Side-chain edits to a minibinder against a Corynebacterium GNAT family N-acetyltransferase

The target was a GNAT family N-acetyltransferase from Corynebacterium, with the sequence MTPMQVHQLYKLRVDVFVAEQNCPFNEIDDQDAHPDTRHILVFDGDTLAGCARVFPTEDGSRFGRFVVHPDFRGSGLGPEIVRTGVAYTERFDGDLIVEAQSGLVGYYEQFGLVAEGEEFLDTGVPHRKMRLAR

The starting minibinder had the sequence MTFRIKKYLVRIVSLKDMTAELLVIMIVFQGLSVRAAAETLGLSEEEVRELVREYKRERGLPQ

Structure prediction before any mutation:
């Protein structure tokens, strides 16, 4: 695979998450390339309607990089992606951790996650650590 | 793994799987050779041919 092809893939991913979601995260990090990392990709035809990332940790697993394309919000897709990630990570021993934007804590509580610890900043955005005990 | 929820096609894939799909697309539409893709992916040519067949089947393309 050429360097240009890797660039095109990551550029498309960043354009969907950063430009459309207005989230100033570093959307490409080394966890993306880790052999145990899984990307949940949801398509409507050729359109990437939503995505998330899950991976195992020493103590359990993590869910993040959760994005719903603006044209697909309010369609019930968001909850389906979260439920898919929760279900997939049951294959790993231990708890599921989500570092949620503070405004989404109530959203994640619907799936059994419970906020813990202090609010913290990630790239200037307030977050709370959340846990689904299992 | 691949499955459907309502009208949506859901894929749970590694980054390596995404790279393989891009090379298969280049074989189908852009003339990349099976040999070149196999060398890039560390796969046999037959494994790459199977990926191409599977890609076409999933999208209803002629074999």
């Amino acid at each position: 695979m050429t360097p240009m092809q890797v660039h095109q893939l990551y550029k498309l991913r960043v354009d969907v998450f950063v430009a459309e979601q207005n989230c100033p995260f570093n959307e490409i990090d080394d966890q993306d390339a880790h052999p145990d990392t899984r990307h949940i990709l949801v398509f409507d035809g050729d359109t990437l309607a939503g995505c998330a990332r899950v991976f195992p940790t020493e103590d359990g697993s993590r869910f993040g990089r959760f994005v719903v394309h603006p044209d697909f919000r309010g369609s019930g897709l968001g909850p389906e992606i979260v439920r898919t990630g929760v279900a997939y990570t049951e294959r790993f021993d231990g708890d599921l951790i989500v570092e949620a934007q503070s405004g989404l804590v109530g959203y994640y509580e619907q799936f059994g996650l419970v906020a813990e610890g202090e609010e913290f900043l990630d790239t200037g955005v307030p977050h709370r650590k959340m846990r689904l005990a299992r | 793994m691949t499955f459907r929820i309502k009208k949506y096609l859901v894929r749970i894939v590694s980054l390596k799987d995404m790279t393989a799909e891009l090379l298969v697309i280049m074989i189908v539409f852009q003339g990349l050779s099976v040999r070149a893709a196999a060398e890039t992916l560390g796969l046999s040519e037959e494994e790459v041919r199977e990926l191409v067949r599977e890609y076409k089947r999933e999208r209803g393309l002629p074999q």

All structures and effects on binding were predicted computationally rather than measured.

The first variant, I12T+L22I, was predicted to underperform its parent, the starting design. Binder Ile12, in the second strand, had rested against target Arg38, Ile40 and Tyr88, whereas Leu22 in the first helix had no regular partner. The variant could not be placed reliably, perhaps because the smaller, polar threonine covered that patch poorly.

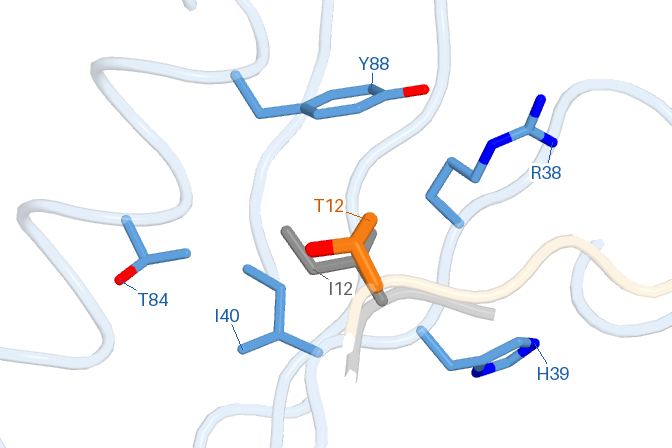
I12T beside target Arg38, Ile40 and Tyr88, with the old side chain gray, the new one orange and target residues blue. Each close-up shows one of several predicted models, with close polar atoms joined by dashes; the text counts only contacts that most of the models share.

Between the parent and the Y8N variant, the better predicted binder was the parent. Tyr8, in the binder's second strand, had lain against target Val42, Asp44, Phe72 and Leu77. Asparagine yielded no dependable binding mode, suggesting that this largely hydrophobic surface needed the broad aromatic ring.

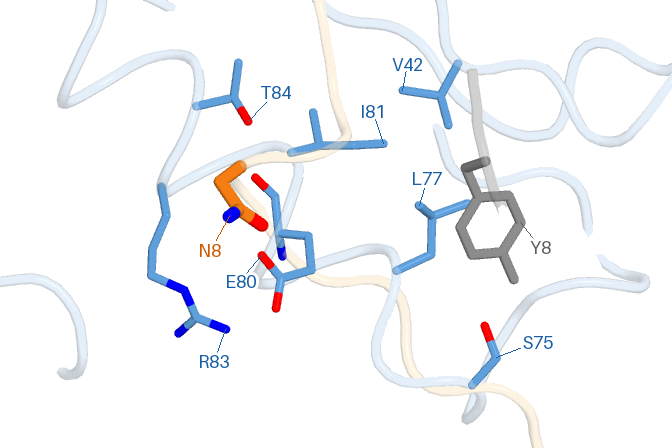
Y8N, laid onto the parent's pose, near target Val42, Leu77 and Glu80.

The S14Q variant's modelled grip on the target was tighter than before. Ser14, also in the second strand, had only grazed target Thr37, Arg38 and His39. As the binder shifted, glutamine hydrogen-bonded to the target's Pro35 backbone and leaned on Arg38, apparently profiting from its longer reach. This variant became the parent.

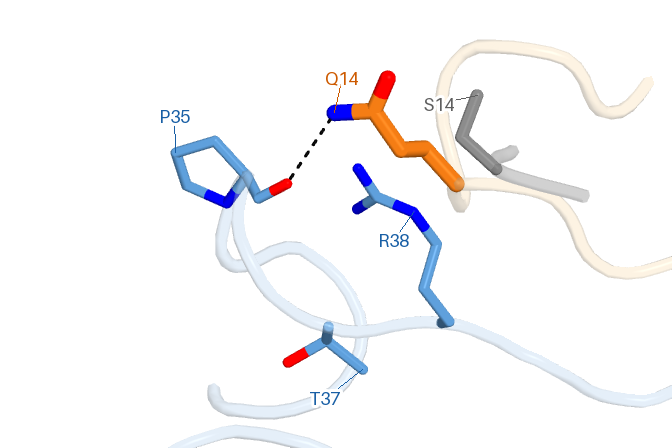
S14Q beside target Pro35, Thr37 and Arg38.

For V10M+A20L+Y55F, predicted binding deteriorated. Binder Val10 had touched target Val42, while the helical Ala20 and Tyr55 lacked consistent contacts. No reliable complex emerged. Losing a β-branched, strand-favoring valine may have mattered, although that edit was not tested alone.

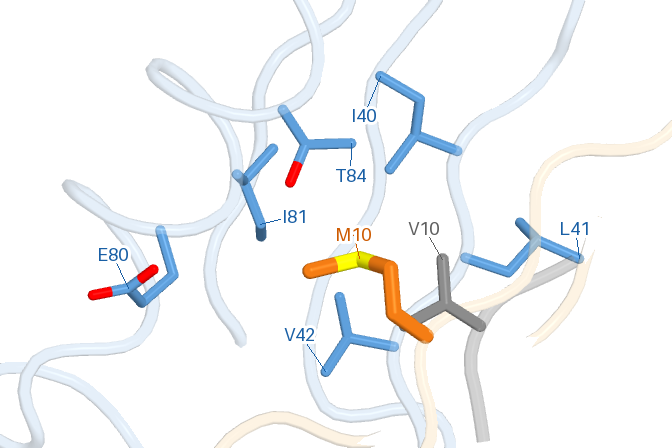
V10M near target Ile40, Val42 and Thr84.

The computed interface after E21W+I25M+F29I was plausibly less stable. Of these first-helix residues, only Ile25 had brushed the target, at Tyr10, and no replacement engaged it in the shifted pose. The contacts did little to explain the decline.

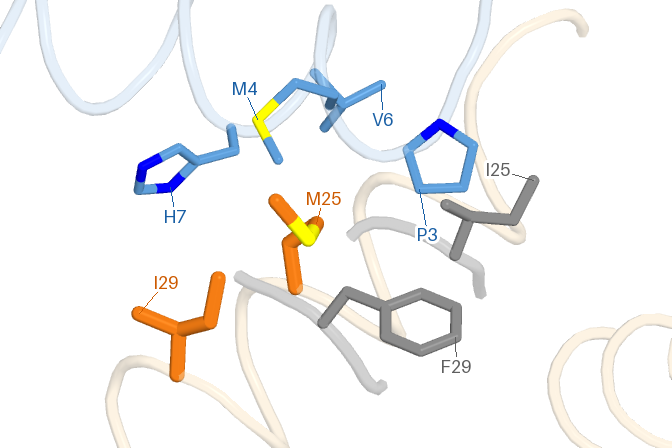
I25M and F29I near target Pro3, Val6 and His7, with the parent laid onto the new pose.

With V13Y+L15G, the target was expected to be held more weakly. Binder Val13 had paired with the backbone of target His39, and Leu15, in the following loop, had covered target Asp32 and Ala33. The variant's placement was uncertain; added bulk in the strand or a bare, flexible glycine could each have been responsible.

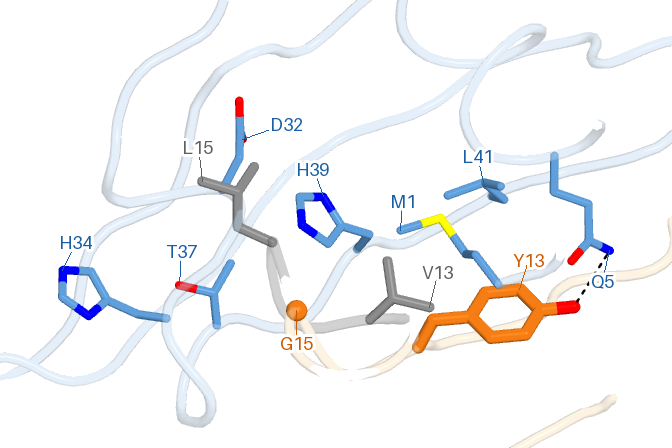
V13Y and L15G near target Asp32, His39 and Leu41.

The binder carrying L9R+Q14D+L15P fell short of the parent in predicted binding. In a shifted pose, its Arg9 kept the backbone bond to target Phe43 and added packing there, and its Pro15 added target Thr37 to the loop's partners. Binder Asp14 still touched target Arg38 but lost the bond to Pro35, which may have offset those gains.

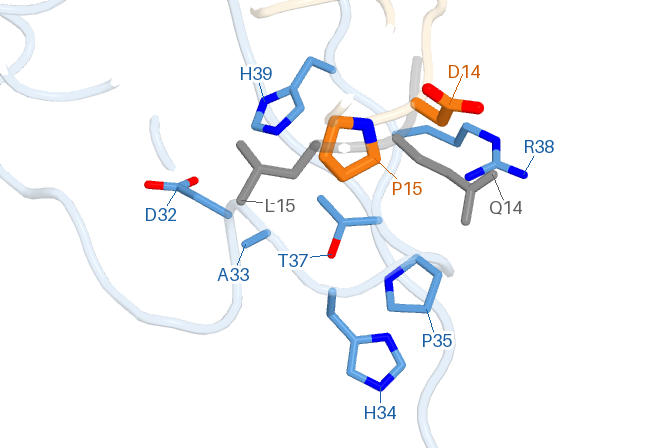
L15P and Q14D beside target Ala33, Pro35, Thr37 and Arg38.

Of the parent and the I25W+R35V variant, neither was clearly the better predicted binder. Binder Ile25's glancing contact with target Tyr10 disappeared as the pose moved, and position 35, in the second helix, remained unengaged. Both sites seemed to contribute little in this arrangement, and the parent was retained.

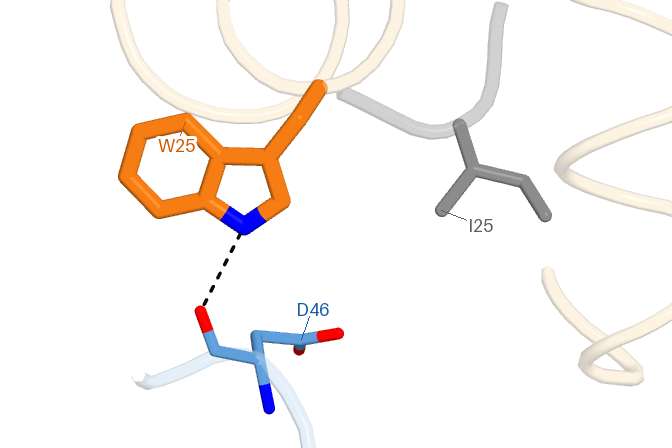
I25W near target Asp46, with the parent laid onto the new pose.

The K6G+R11Q variant's predicted hold was firmer than before. Glycine removed a loop lysine that had skimmed target Glu80. Binder Gln11 preserved the backbone bond to target Leu41 but gave up arginine's packing against Phe43, while a change of pose brought binder Gln30 onto target Cys51. The contacts singled out neither edit as the cause, and both were carried forward.

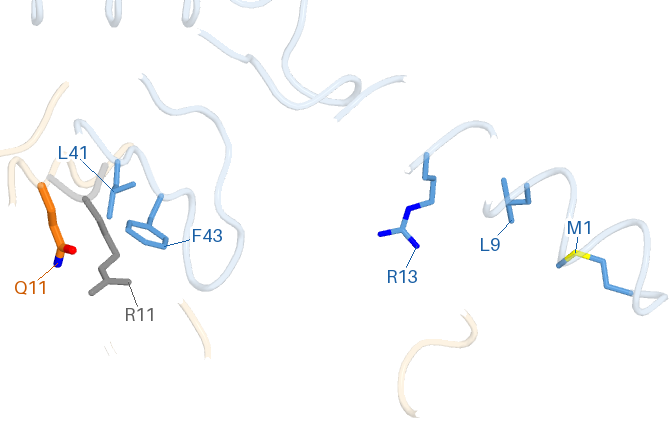
R11Q beside target Leu41 and Phe43.

For I5E+F29Y, modelled binding probably worsened. Ile5, in the binder's first strand, had packed against target Glu80, and glutamate set another negative charge beside it, a likely source of repulsion. The pose shifted, and binder position 29 also lost a faint contact with target Gln21.

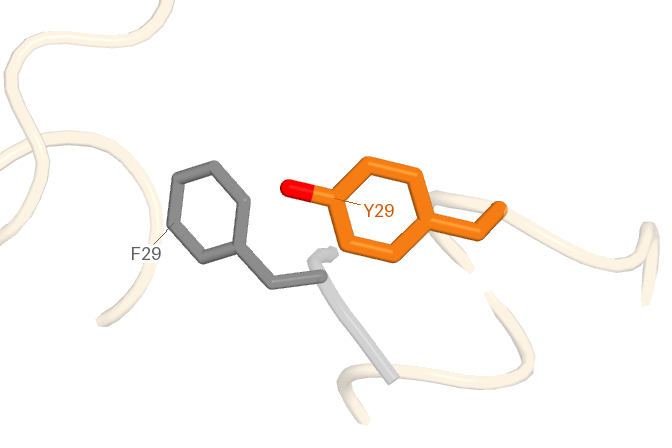
F29Y, with the parent laid onto the new pose and no target residue near enough to draw.

After Q11S+Q14E, the predicted interface was far less stable. Binder Ser11 kept the backbone bond to target Leu41, while binder Glu14 exchanged the bond to target Pro35 for a salt bridge with Arg38. As the binder moved, its Leu15 left target His39 and its Gln30 left target Cys51. Pairing charges with target Arg38 was evidently insufficient to compensate.

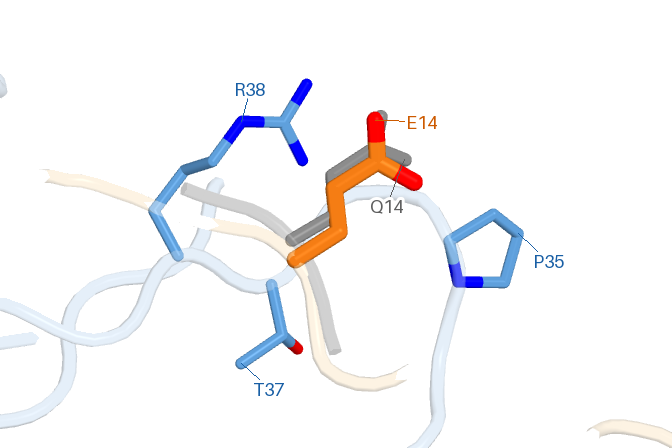
Q14E beside target Pro35, Thr37 and Arg38.

Were Q11R+L15V adopted, the target was predicted to be held more loosely. The restored arginine maintained the backbone pairing, but binder Val15 touched target Val6 and Ala33 in place of Asp32, Ala33 and His39. Contacts also changed elsewhere as the pose moved, leaving the cause unclear.

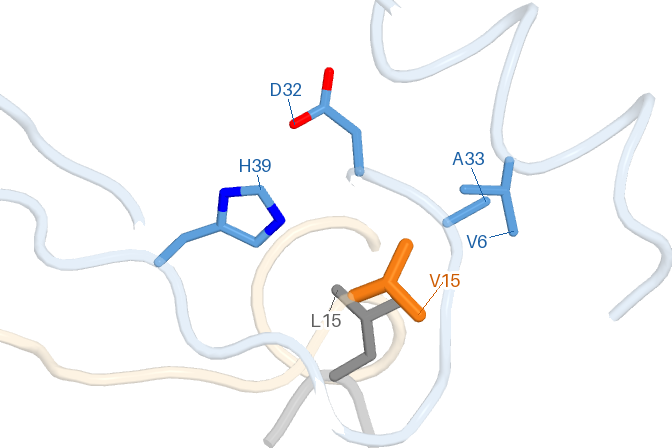
L15V among target Val6, Asp32, Ala33 and His39.

The binder carrying Q14D+L15V+Q30Y was predicted to outperform the parent by a wide margin. In a new pose, its Asp14 traded the bond to target Pro35 for a salt bridge with Arg38. Binder Val15 nestled against target Ala33, His34, Pro35 and Thr37 and extended the backbone pairing to Thr37. In the first helix, Gln30 had touched target Cys51 and Val67; tyrosine instead met target Val6 and Tyr10 and hydrogen-bonded to His7. Since Q14D and L15V had each appeared in poorer variants, the gain plausibly depended on the tyrosine or on the combination. All three edits were kept.

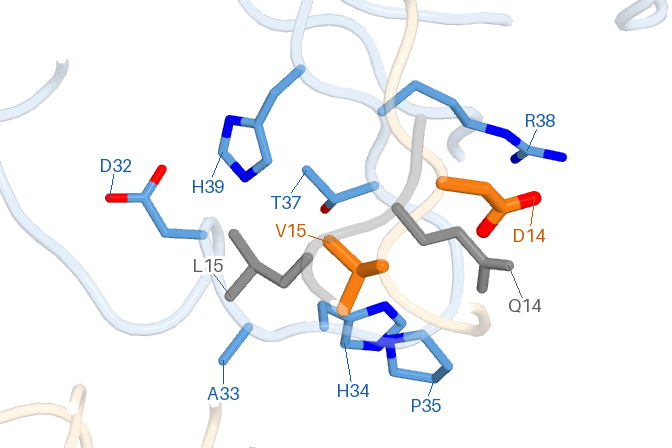
L15V and Q14D beside target Ala33, His34, Pro35, Thr37 and Arg38.

Between this parent and L22M+L23F, the better predicted binder was the variant. In the binder's first helix, flexible Met22 added target Thr2 to leucine's contacts with Met1, Pro3 and Val6, while binder Phe23 stayed on target Ala33. Binder Glu21 gained target Pro3, and binder Ile25 gained target Val6 and His7, suggesting a better-seated helix despite some losses elsewhere. Both edits passed into the parent.

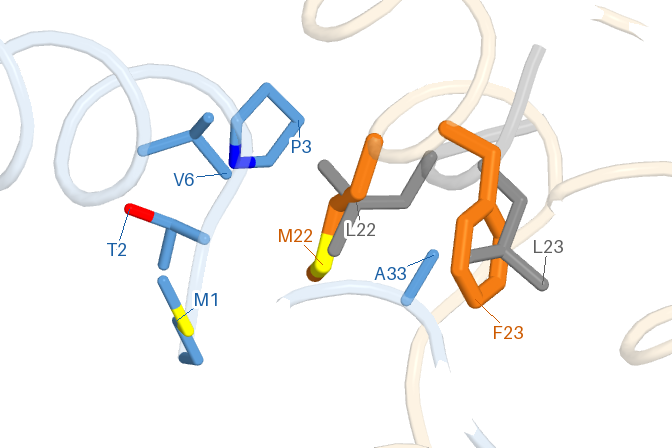
L22M and L23F beside target Met1, Thr2, Pro3, Val6 and Ala33.

The I25R+S33Y variant's computed grip was much looser. Binder Ile25 had covered target Pro3, Val6 and His7, whereas arginine scarcely reached Pro3, and binder Phe29 and Tyr30 lost their packing against target His7. In the adjoining loop, Tyr33 kept the backbone bond to target Asp30 but replaced serine's side-chain bond with packing. Either edit could have been costly.

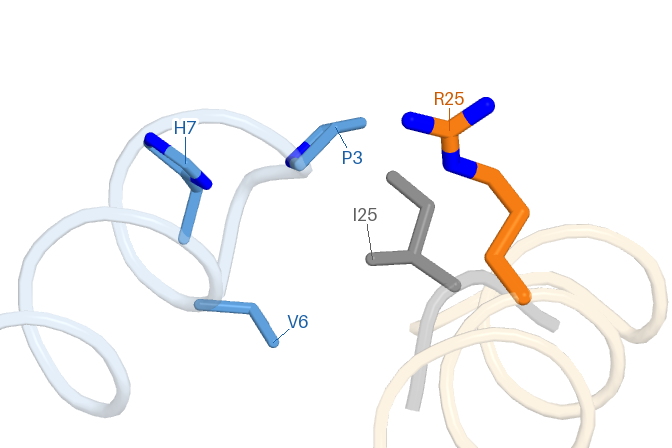
I25R beside target Pro3, Val6 and His7.

For M1V+I25E, predicted binding deteriorated sharply. Valine at the binder's N terminus lost methionine's contact with target Tyr88, and binder Glu25 retained only target Pro3. Together with the arginine result, this suggested that charge of either sign suited position 25 poorly, although neither substitution was isolated.

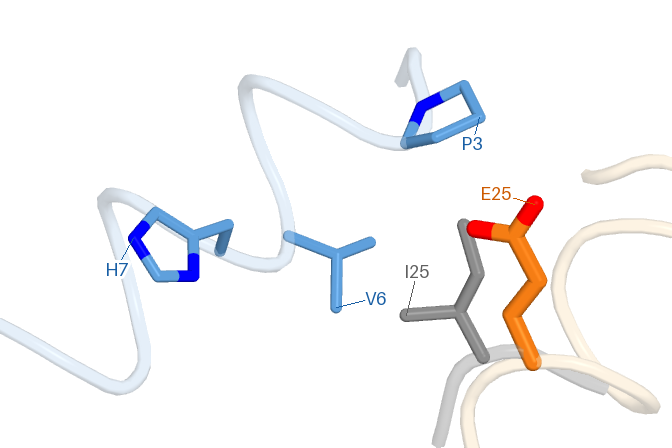
I25E beside target Pro3, Val6 and His7.

The modelled interface after I12V+K16N+M18D was much less stable. Binder Val12, a carbon shorter than isoleucine, no longer reached target Ile40, and binder Val15 slipped off target His34 and Pro35. The binder's loop residues Asn16 and Asp18 bonded to the backbones of target Pro35 and Met1, respectively, but these polar gains apparently could not replace the lost packing.

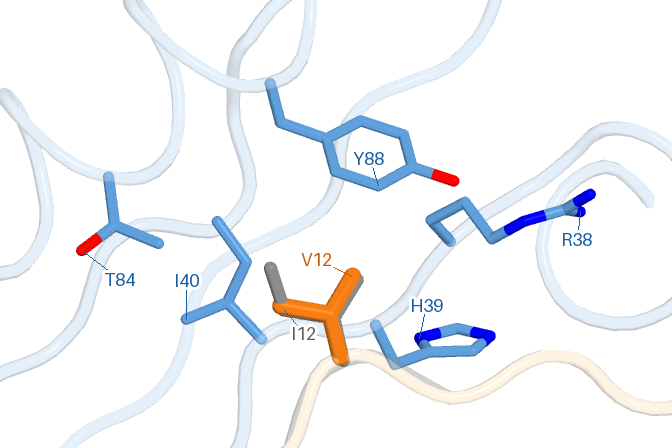
I12V beside target Arg38, Ile40 and Tyr88.

With F3Y+Y30F, the target was expected to be held far more weakly. Binder Tyr3 turned a slight contact with target Thr84 into a hydrogen bond. Binder Phe30 still met target Tyr10 and Ile28 but, lacking the hydroxyl, lost the bond to His7. That bond may have positioned the helix, since binder Glu21 and Ile25 also lost packing.

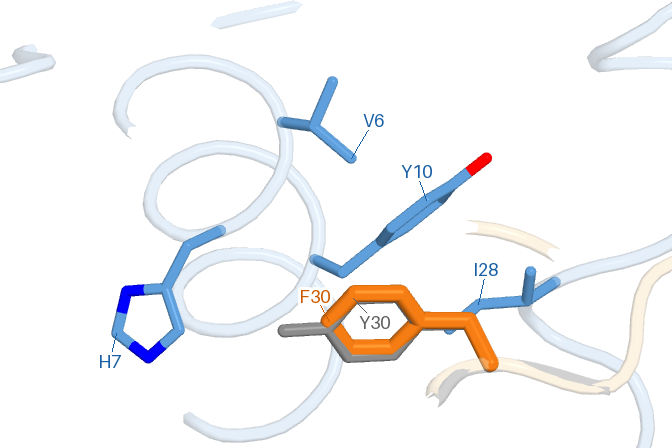
Y30F among target Val6, His7, Tyr10 and Ile28.

The binder carrying V13Y alone fell far below the parent in predicted binding. Tyrosine kept the backbone bond to target His39 and added packing with Leu41 and a hydrogen bond to Gln5. However, binder Glu21 lost target Pro3, and binder Ile25 lost target Val6 and His7, as though the larger ring had wedged the helix away.

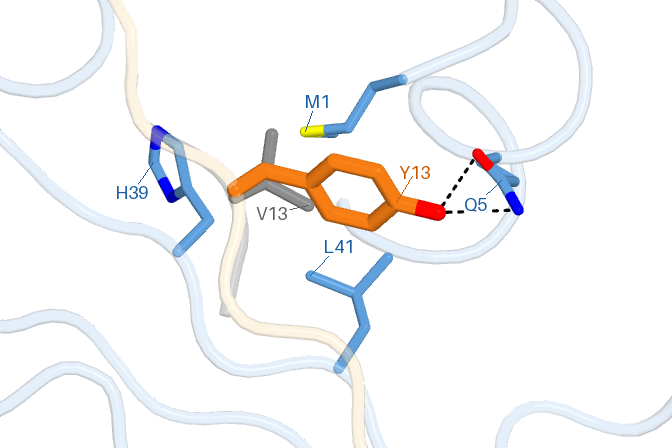
V13Y among target Met1, Gln5, His39 and Leu41.

The best design overall carried K6G+R11Q+S14D+L15V+L22M+L23F+Q30Y. It had a confidently modelled interface and was predicted to bind far better than the starting design. Its sequence was MTFRIGKYLVQIVDVKDMTAEMFVIMIVFYGLSVRAAAETLGLSEEEVRELVREYKRERGLPQ

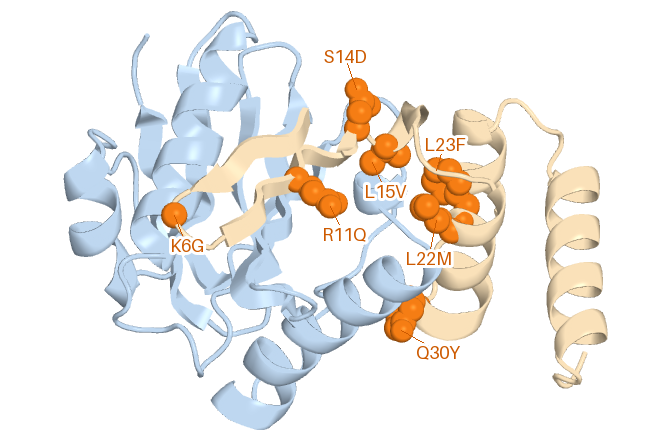
The final complex, with the target pale blue, the binder pale orange and side chains that differ from the start as orange spheres.

Taken together, the predictions favored a binder strand whose residues 9, 11, 13 and 15 paired with the backbone of target Phe43, Leu41, His39 and Thr37. Along it, they preferred an aromatic residue at 8, isoleucine at 12 and compact valines at 10, 13 and 15. Position 14 benefited from glutamine reaching target Pro35, while aspartate facing target Arg38 was favored only alongside binder Val15 and Tyr30.

They also favored a helix seated on the target's N-terminal residues, with hydrophobic side chains at binder positions 22 and 25 and a tyrosine at 30 bonded to target His7, followed by a serine at 33 bonded to target Asp30. The clearest changes to avoid were a small polar residue at 8 and a bulky ring at 13. Combined edits further argued against shortening residue 12, placing an acid beside target Glu80, charging position 25 or removing the hydroxyl at 30.